User: The target is tropinone reductase I from Pentapetalae, possibly just one domain: MAQEGNGNSSRCSSHNGDNGNRWSLQGMTALVTGGTKGIGHAVVEELARLGATVYTCSRNEAEINECLKDWKSKGFRVAGSACDVSSKSEREKLMFAVSSVFHGKLNILVSLTRP
The starting minibinder is: QEHSAVVAFLNADDDPDEIEIFLELFELLLRLFPGSTRVVIYVRDDDDEDDEERARRVIRVIREFFQ

In silico complex, binder last:
């Protein structure tokens, strides 16, 4: 219908976010491994900007803590922990933490083993 | 209605260790988050894109999947 076109009809309520895609990932949960540098950092920010709640990790505890502070100041919903994903036991602990924080719901996994 | 998108980035040439880590994360995802439809998205690391362009491309694919 013409209503899918965008911004017609003076009413913004029916296609706020629908046509602009600003919140196209609202309510989605995501895990991004290696999110403190490079493409991982960019992916975390894009997901959060689009309304997703993100969990991420880095081998470097100081880096993850600094990123988490920065993301919080930007209003992004990002949690995270230190994790060496090359370690089987650390991968398992990570996934259990993600399940706990997201209450058993994970929509998006971005696996970046070398940030 | 509950769908999962799975995206793997390989930033090095076909490193077997990175593939193994991805496969084990995927197995954990299936075990801990059952009942979701999953799609695997593989992003090649031989593109000339910078990190932001590559991230936007990946995010576009994810958004289209959930459309």
């Amino acid at each position: 219908m013409a209503q899918e076109g965008n911004g017609n009809s003076s009413r913004c309520s029916s296609h706020n976010g629908d046509n602009g895609n600003r919140w196209s990932l609202q309510g989605m949960t995501a895990l991004v491994t290696g999110g403190t540098k490079g493409i991982g950092h960019a992916v975390v920010e894009e997901l959060a900007r689009l309304g997703a709640t993100v969990y991420t990790c880095s081998r470097n505890e100081a880096e993850i803590n600094e990123c988490l502070k920065d993301w919080k100041s930007k209003g992004f919903r990002v949690a995270g922990s230190a994790c060496d994903v090359s370690s089987k036991s650390e991968r398992e602990k990570l996934m259990f933490a993600v399940s706990s924080v997201f209450h058993g719901k994970l929509n998006i996994l971005v696996s970046l083993t070398r940030p | 209605q509950e769908h999962s998108a799975v995206v793997a980035f390989l930033n090095a040439d076909d490193d077997p260790d990175e593939i193994e880590i991805f496969l084990e994360l995927f197995e954990l995802l299936l075990r801990l988050f059952p009942g979701s439809t999953r799609v695997v998205i593989y992003v090649r690391d031989d593109d000339d894109e910078d990190d932001e362009e590559r991230a936007r491309r990946v995010i576009r694919v994810i958004r289209e999947f959930f459309q």
Where do they meet?

Expert: The binder pairs its first strand with the target's backbone along N107 to S111. Its first helix lies against target R91, M95 and F96, and its second runs past target I39, V43 and L47 toward L25 and M28. Every structure and binding effect here comes from computation, with no experiment behind it.

User: A script proposes swaps in the binder, and each trial is compared with the parent, the best design so far. Is the I62->Y variant predicted to bind less well than the parent?

Expert: Yes, less well. I62, in the second helix, rests on target I108. Tyrosine also reaches target L25, but the pose shifts and binder F66 loses target N107 and I108. The ring may be too bulky here.

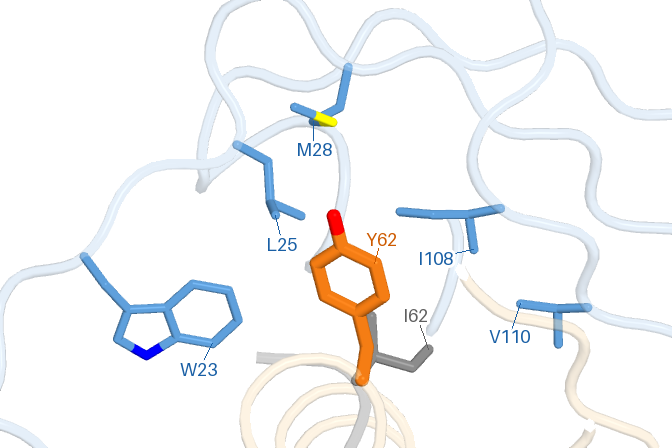
I62->Y near target L25 and I108, with the old side chain gray, the new one orange and target residues blue. The close-ups each come from a single predicted structure, whose polar contacts are dashed; the discussion ignores those that don't recur across predictions.

User: Does predicted binding get worse or better with E24->M and L28->I?

Expert: Worse, most likely. In the first helix, methionine still touches target R91 but cannot keep the glutamate's salt bridge, while isoleucine holds target R91 and M95 but loses E92. Binder R31 picks up a salt bridge to that E92, apparently too little to compensate. Either swap could be responsible.

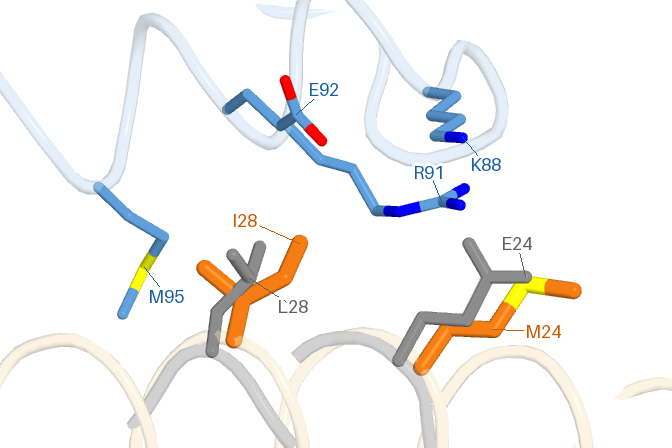
E24->M and L28->I beside target R91, E92 and M95.

User: Categorise R38->A: is it predicted to enhance affinity, reduce it or be neutral?

Expert: Affinity-enhancing in the model, so it joins the parent. Neither residue at this second-strand position makes steady contact with the target, and the contacts do not explain the gain.

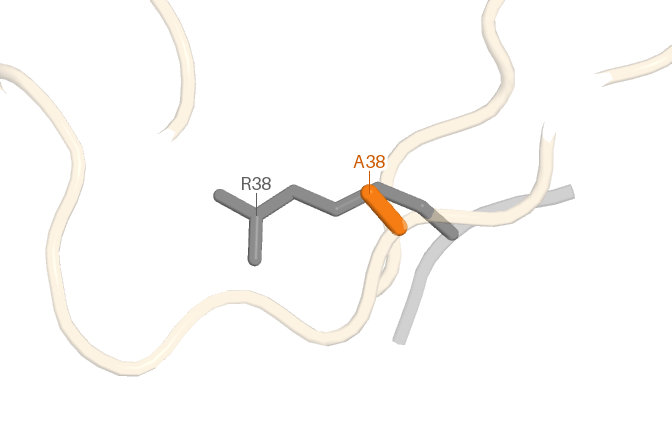
R38->A, with no target residue close enough to draw.

User: Would I21->Y with R63->H give me a better binder?

Expert: No, a predicted equivalent, so the parent stays. In the first helix, tyrosine keeps target S86 but loses V85. In the second, histidine trades the arginine's hydrogen bond to target S24 and contact with L25 for packing on W23. Losses and gains may cancel.

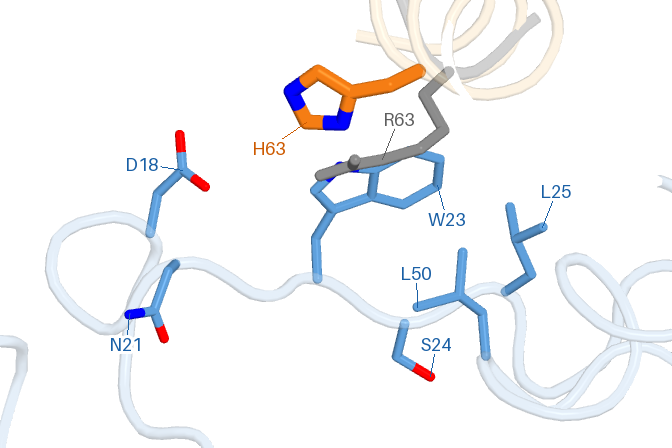
R63->H near target W23, S24 and L25.

User: Any binding benefit from F33->V?

Expert: None, it is a predicted liability. F33, in the loop after the first helix, spreads over target S99, G104, K105 and L106. Valine only grazes G104 and L106, and is probably too short to cover the patch.

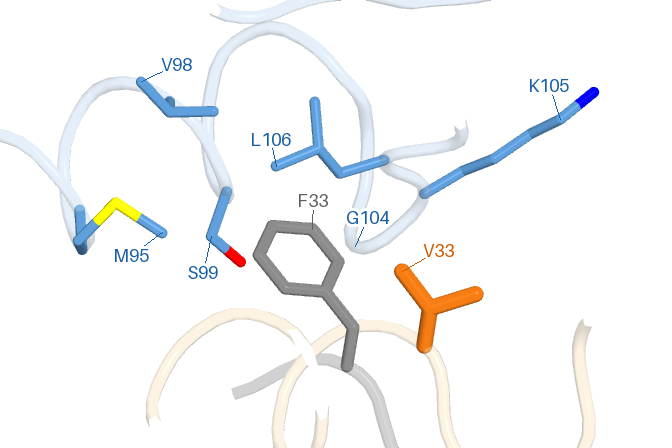
F33->V against target S99, G104, K105 and L106.

User: Does the D51->P variant bind less well than the parent?

Expert: No, it is predicted to do about as well, and is not kept. D51, early in the second helix, touches target G38 and I39, while proline retains only G38. Binder D13 gains a salt bridge to target R114, which may offset that loss.

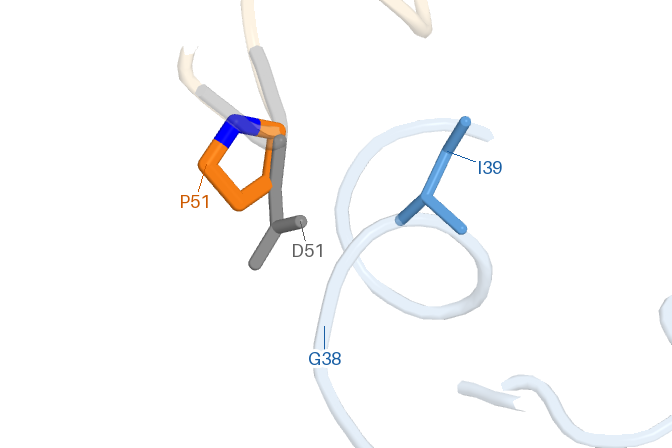
D51->P beside target G38 and I39.

User: Is binding worse or better with L29->M and I62->D?

Expert: Much worse, the model predicts. In the first helix, methionine preserves the leucine's contacts with target L106 and L109. Aspartate, however, loses the packing on target I108, and binder R63 loses its hydrogen bond to target S24. A charge facing a hydrophobic surface is the likelier culprit, though neither swap is tried alone.

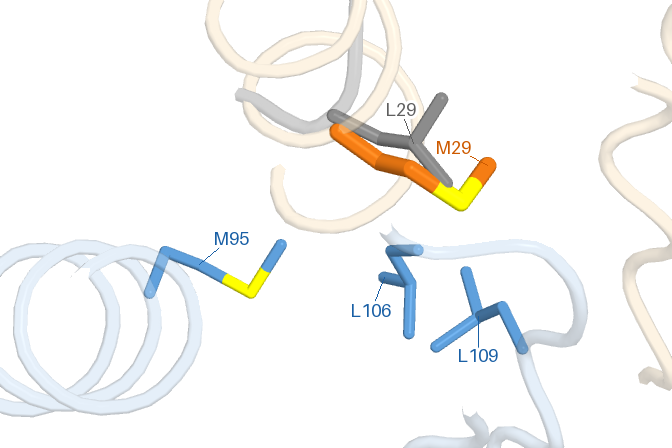
L29->M near target M95, L106 and L109.

User: How would you categorise S4->L with R54->L?

Expert: Affinity-neutral by prediction, so neither is kept. S4, just before the first strand, only brushes target N107, whereas leucine lies against L106, N107 and I108. In the second helix, leucine meets target I39 as R54 does. The added contact brings no clear gain.

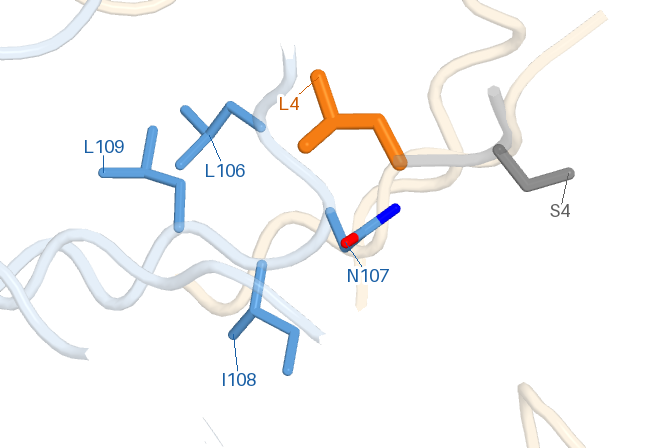
S4->L alongside target L106, N107 and I108.

User: Would ordering L29->R with A55->G get me a better binder?

Expert: No, a worse one is expected. Arginine replaces hydrophobic packing on target L106 and L109 with a hydrogen bond to the L106 backbone. A55, in the second helix, nestles against target A42 and V43, which glycine hardly reaches. Glycine also tends to loosen helices, so both swaps are suspects.

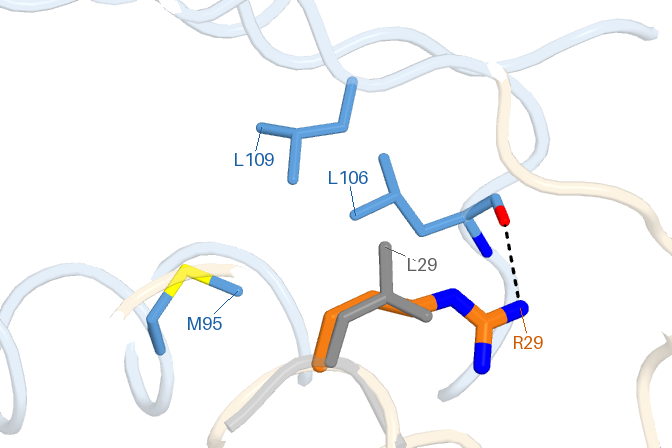
L29->R near target M95, L106 and L109.

User: Any benefit from L32->Y?

Expert: No predicted benefit or harm, and the parent stays. At the end of the first helix, both side chains sit on target M95 and F96. This spot seems to have room for a ring without rewarding it.

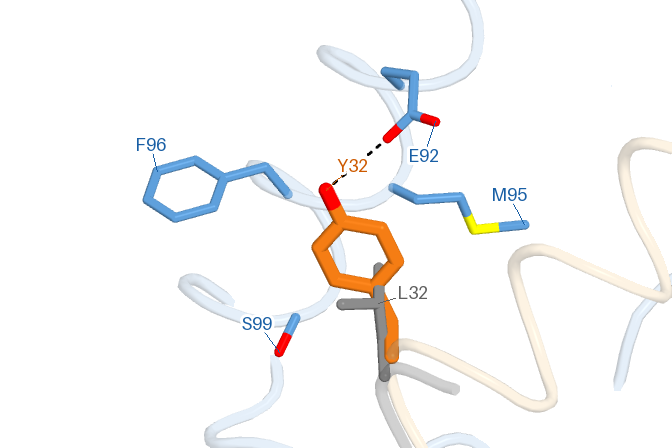
L32->Y over target M95 and F96.

User: Does the S36->Q variant bind less well than the parent?

Expert: No, it is predicted to bind better and is carried forward. S36, in the loop before the second strand, has no steady target contact. The longer glutamine hydrogen-bonds to the backbone of target G104 and L106. The pose also shifts, pairing binder V39 with the backbone of target N107 and L109, so the gain may go beyond the glutamine's own bonds.

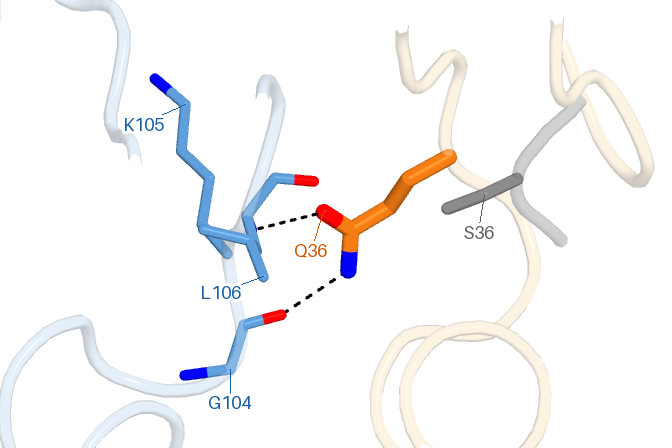
S36->Q near target G104, K105 and L106, with the old binder laid onto the new pose.

User: Do T37->I and F66->E make binding worse or better?

Expert: Far worse, according to the prediction. Position 37, in the second strand, only skims the target with either residue. F66, ending the second helix, covers target M28, N107 and I108, whereas glutamate makes only glancing contact with S24, L25 and M28. Losing the ring is the more plausible cause, though T37->I may contribute.

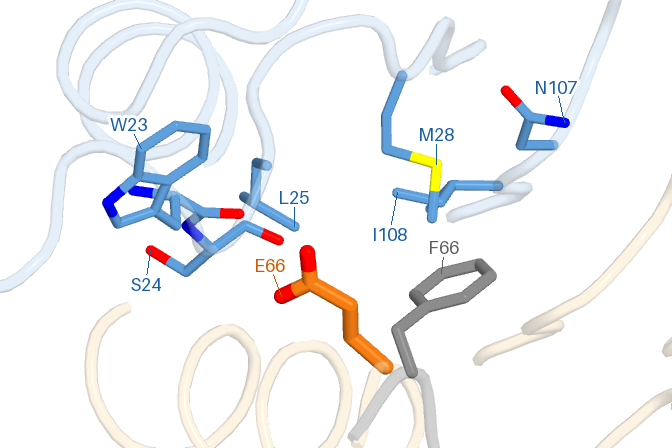
F66->E near target S24, L25, M28, N107 and I108.

User: Which category fits Y42->N with R54->M?

Expert: Predicted affinity-enhancing, and both enter the parent. In the second strand, asparagine gives up the tyrosine's contact with target T113. Methionine keeps the arginine's contact with target I39, without a charge beside that hydrophobic residue. The pose shifts again: binder V7 replaces V39 in pairing with target N107 and L109, and binder Q36 loses its bond to target G104. Neither swap can take sole credit, particularly as uncharged leucine at 54 brings no gain alongside S4->L.

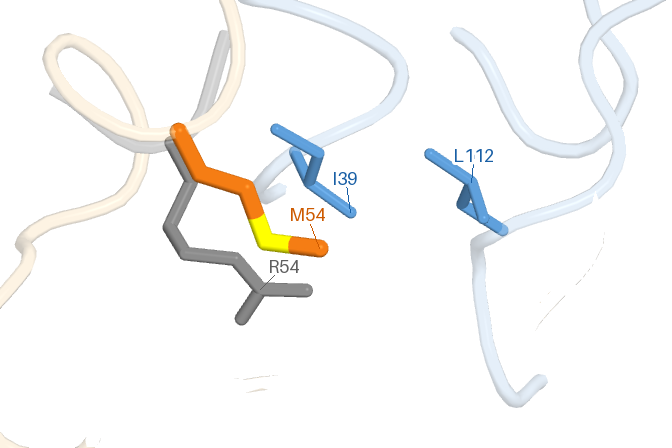
R54->M beside target I39 and L112.

User: Would F66->N on its own give me a better binder?

Expert: No, a worse binder in the model. Asparagine keeps target M28 but loses N107 and I108. With just one swap, this points more directly to the value of a large hydrophobic side chain here.

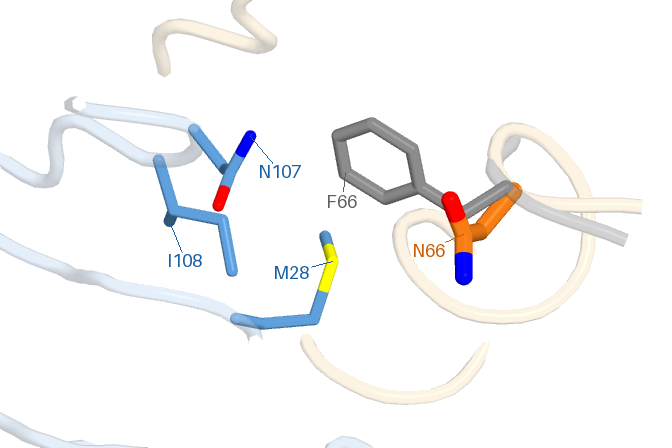
F66->N beside target M28, N107 and I108.

User: Any benefit from combining V39->I with F66->N?

Expert: None, the pair is a predicted liability. Binder position 39 has no steady target contact in this pose with either residue, and N66 again holds only target M28. The missing ring probably suffices to explain it.

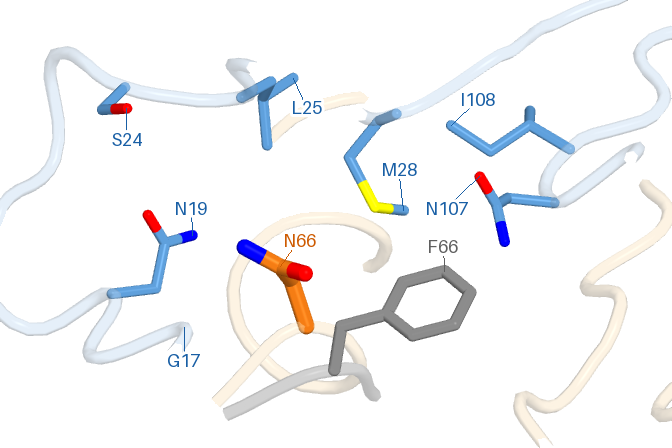
F66->N near target L25, M28, N107 and I108.

User: Does the F22->K variant bind less well than the parent?

Expert: No, about equally well by prediction, and it is not adopted. F22, in the first helix, leans on target L109. Lysine instead hydrogen-bonds to the backbone of target S111 and T113, while binder F26 takes up contact with L109. That cover may be why this ring is dispensable.

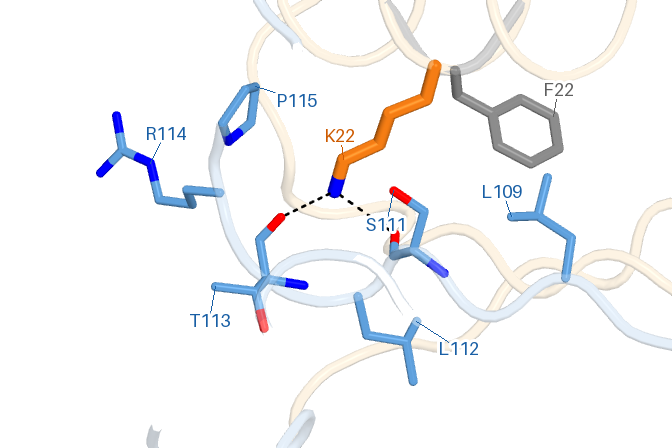
F22->K near target L109, S111 and T113.

User: Is binding worse or better with D45->E and E49->I?

Expert: Much worse, the prediction says. Both lie in the loop before the second helix, where neither original residue steadily touches the target. E45 gains a salt bridge to target R114, and I49 stays out of contact. The contacts do not account for the drop.

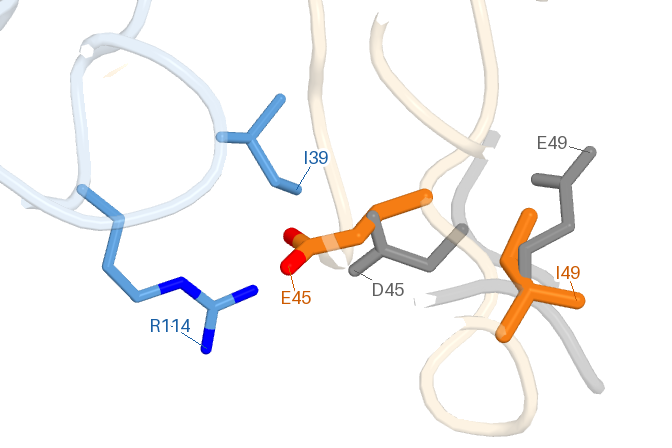
D45->E and E49->I, with target I39 and R114.

User: How would you categorise A55->L?

Expert: Strongly affinity-reducing in the model. Leucine keeps target A42 and V43 and adds E46, but elsewhere on the helix D51 loses target G38 and R63 loses its hydrogen bond to target S24. The larger side chain probably crowds a tight fit and displaces the helix.

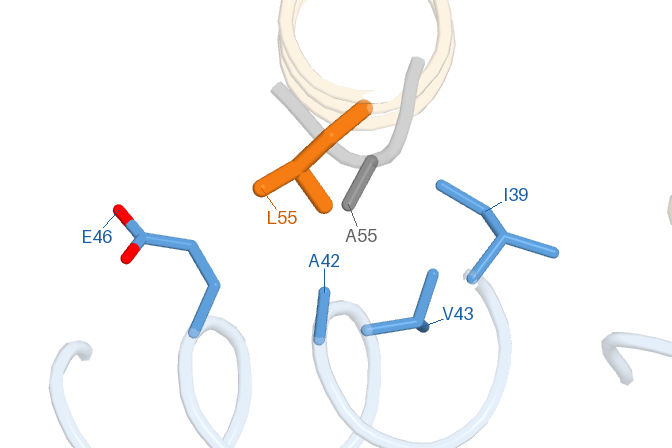
A55->L against target A42, V43 and E46.

User: Which design comes out best overall?

Expert: The one carrying S36->Q, R38->A, Y42->N and R54->M. It is predicted to bind far better than the start, with a confidently modelled interface.

Its sequence is: QEHSAVVAFLNADDDPDEIEIFLELFELLLRLFPGQTAVVINVRDDDDEDDEEMARRVIRVIREFFQ

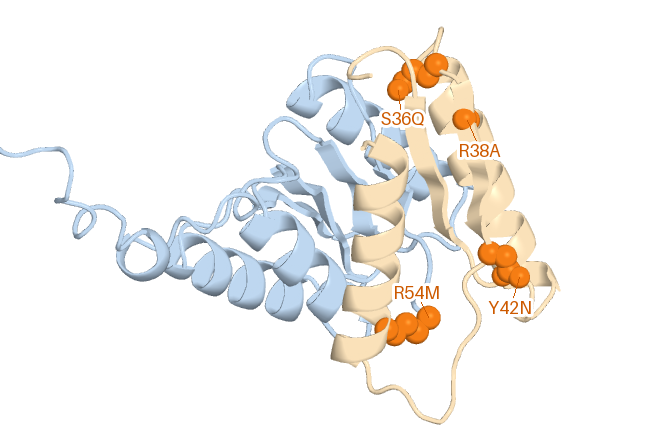
The final complex, with the target pale blue, the binder pale orange and side chains that differ from the start as orange spheres.

User: What does this target want from a binder?

Expert: The predictions favor backbone pairing along target N107 to S111, supplied by binder V7 and F9, flanked by well-fitted hydrophobic side chains. On one side, binder L25, L28, L29 and L32 cover target M95, F96, L106 and L109, while F33 provides a large ring over V98, S99 and G104 to L106. Glutamine at binder 36 reaches the target's L106 backbone.

On the other side, they favor a small alanine at binder 55 against target A42 and V43, isoleucine at 62 against I108, and phenylalanine at 66 across M28, N107 and I108. Binder M54 and I59 add packing on target I39 and L47, respectively. A38 and N42 belong to improved variants, but neither steadily touches the target.

Avoid shrinking F33, making 66 polar, or adding bulk at 55 or 62. Charges at 29 or 62, glycine at 55, E24->M with L28->I, and D45->E with E49->I also look risky, though that evidence comes only from paired swaps. Binder positions 22, 32 and 51 tolerate the replacements tried, and an extra contact or salt bridge does not by itself mean better predicted binding.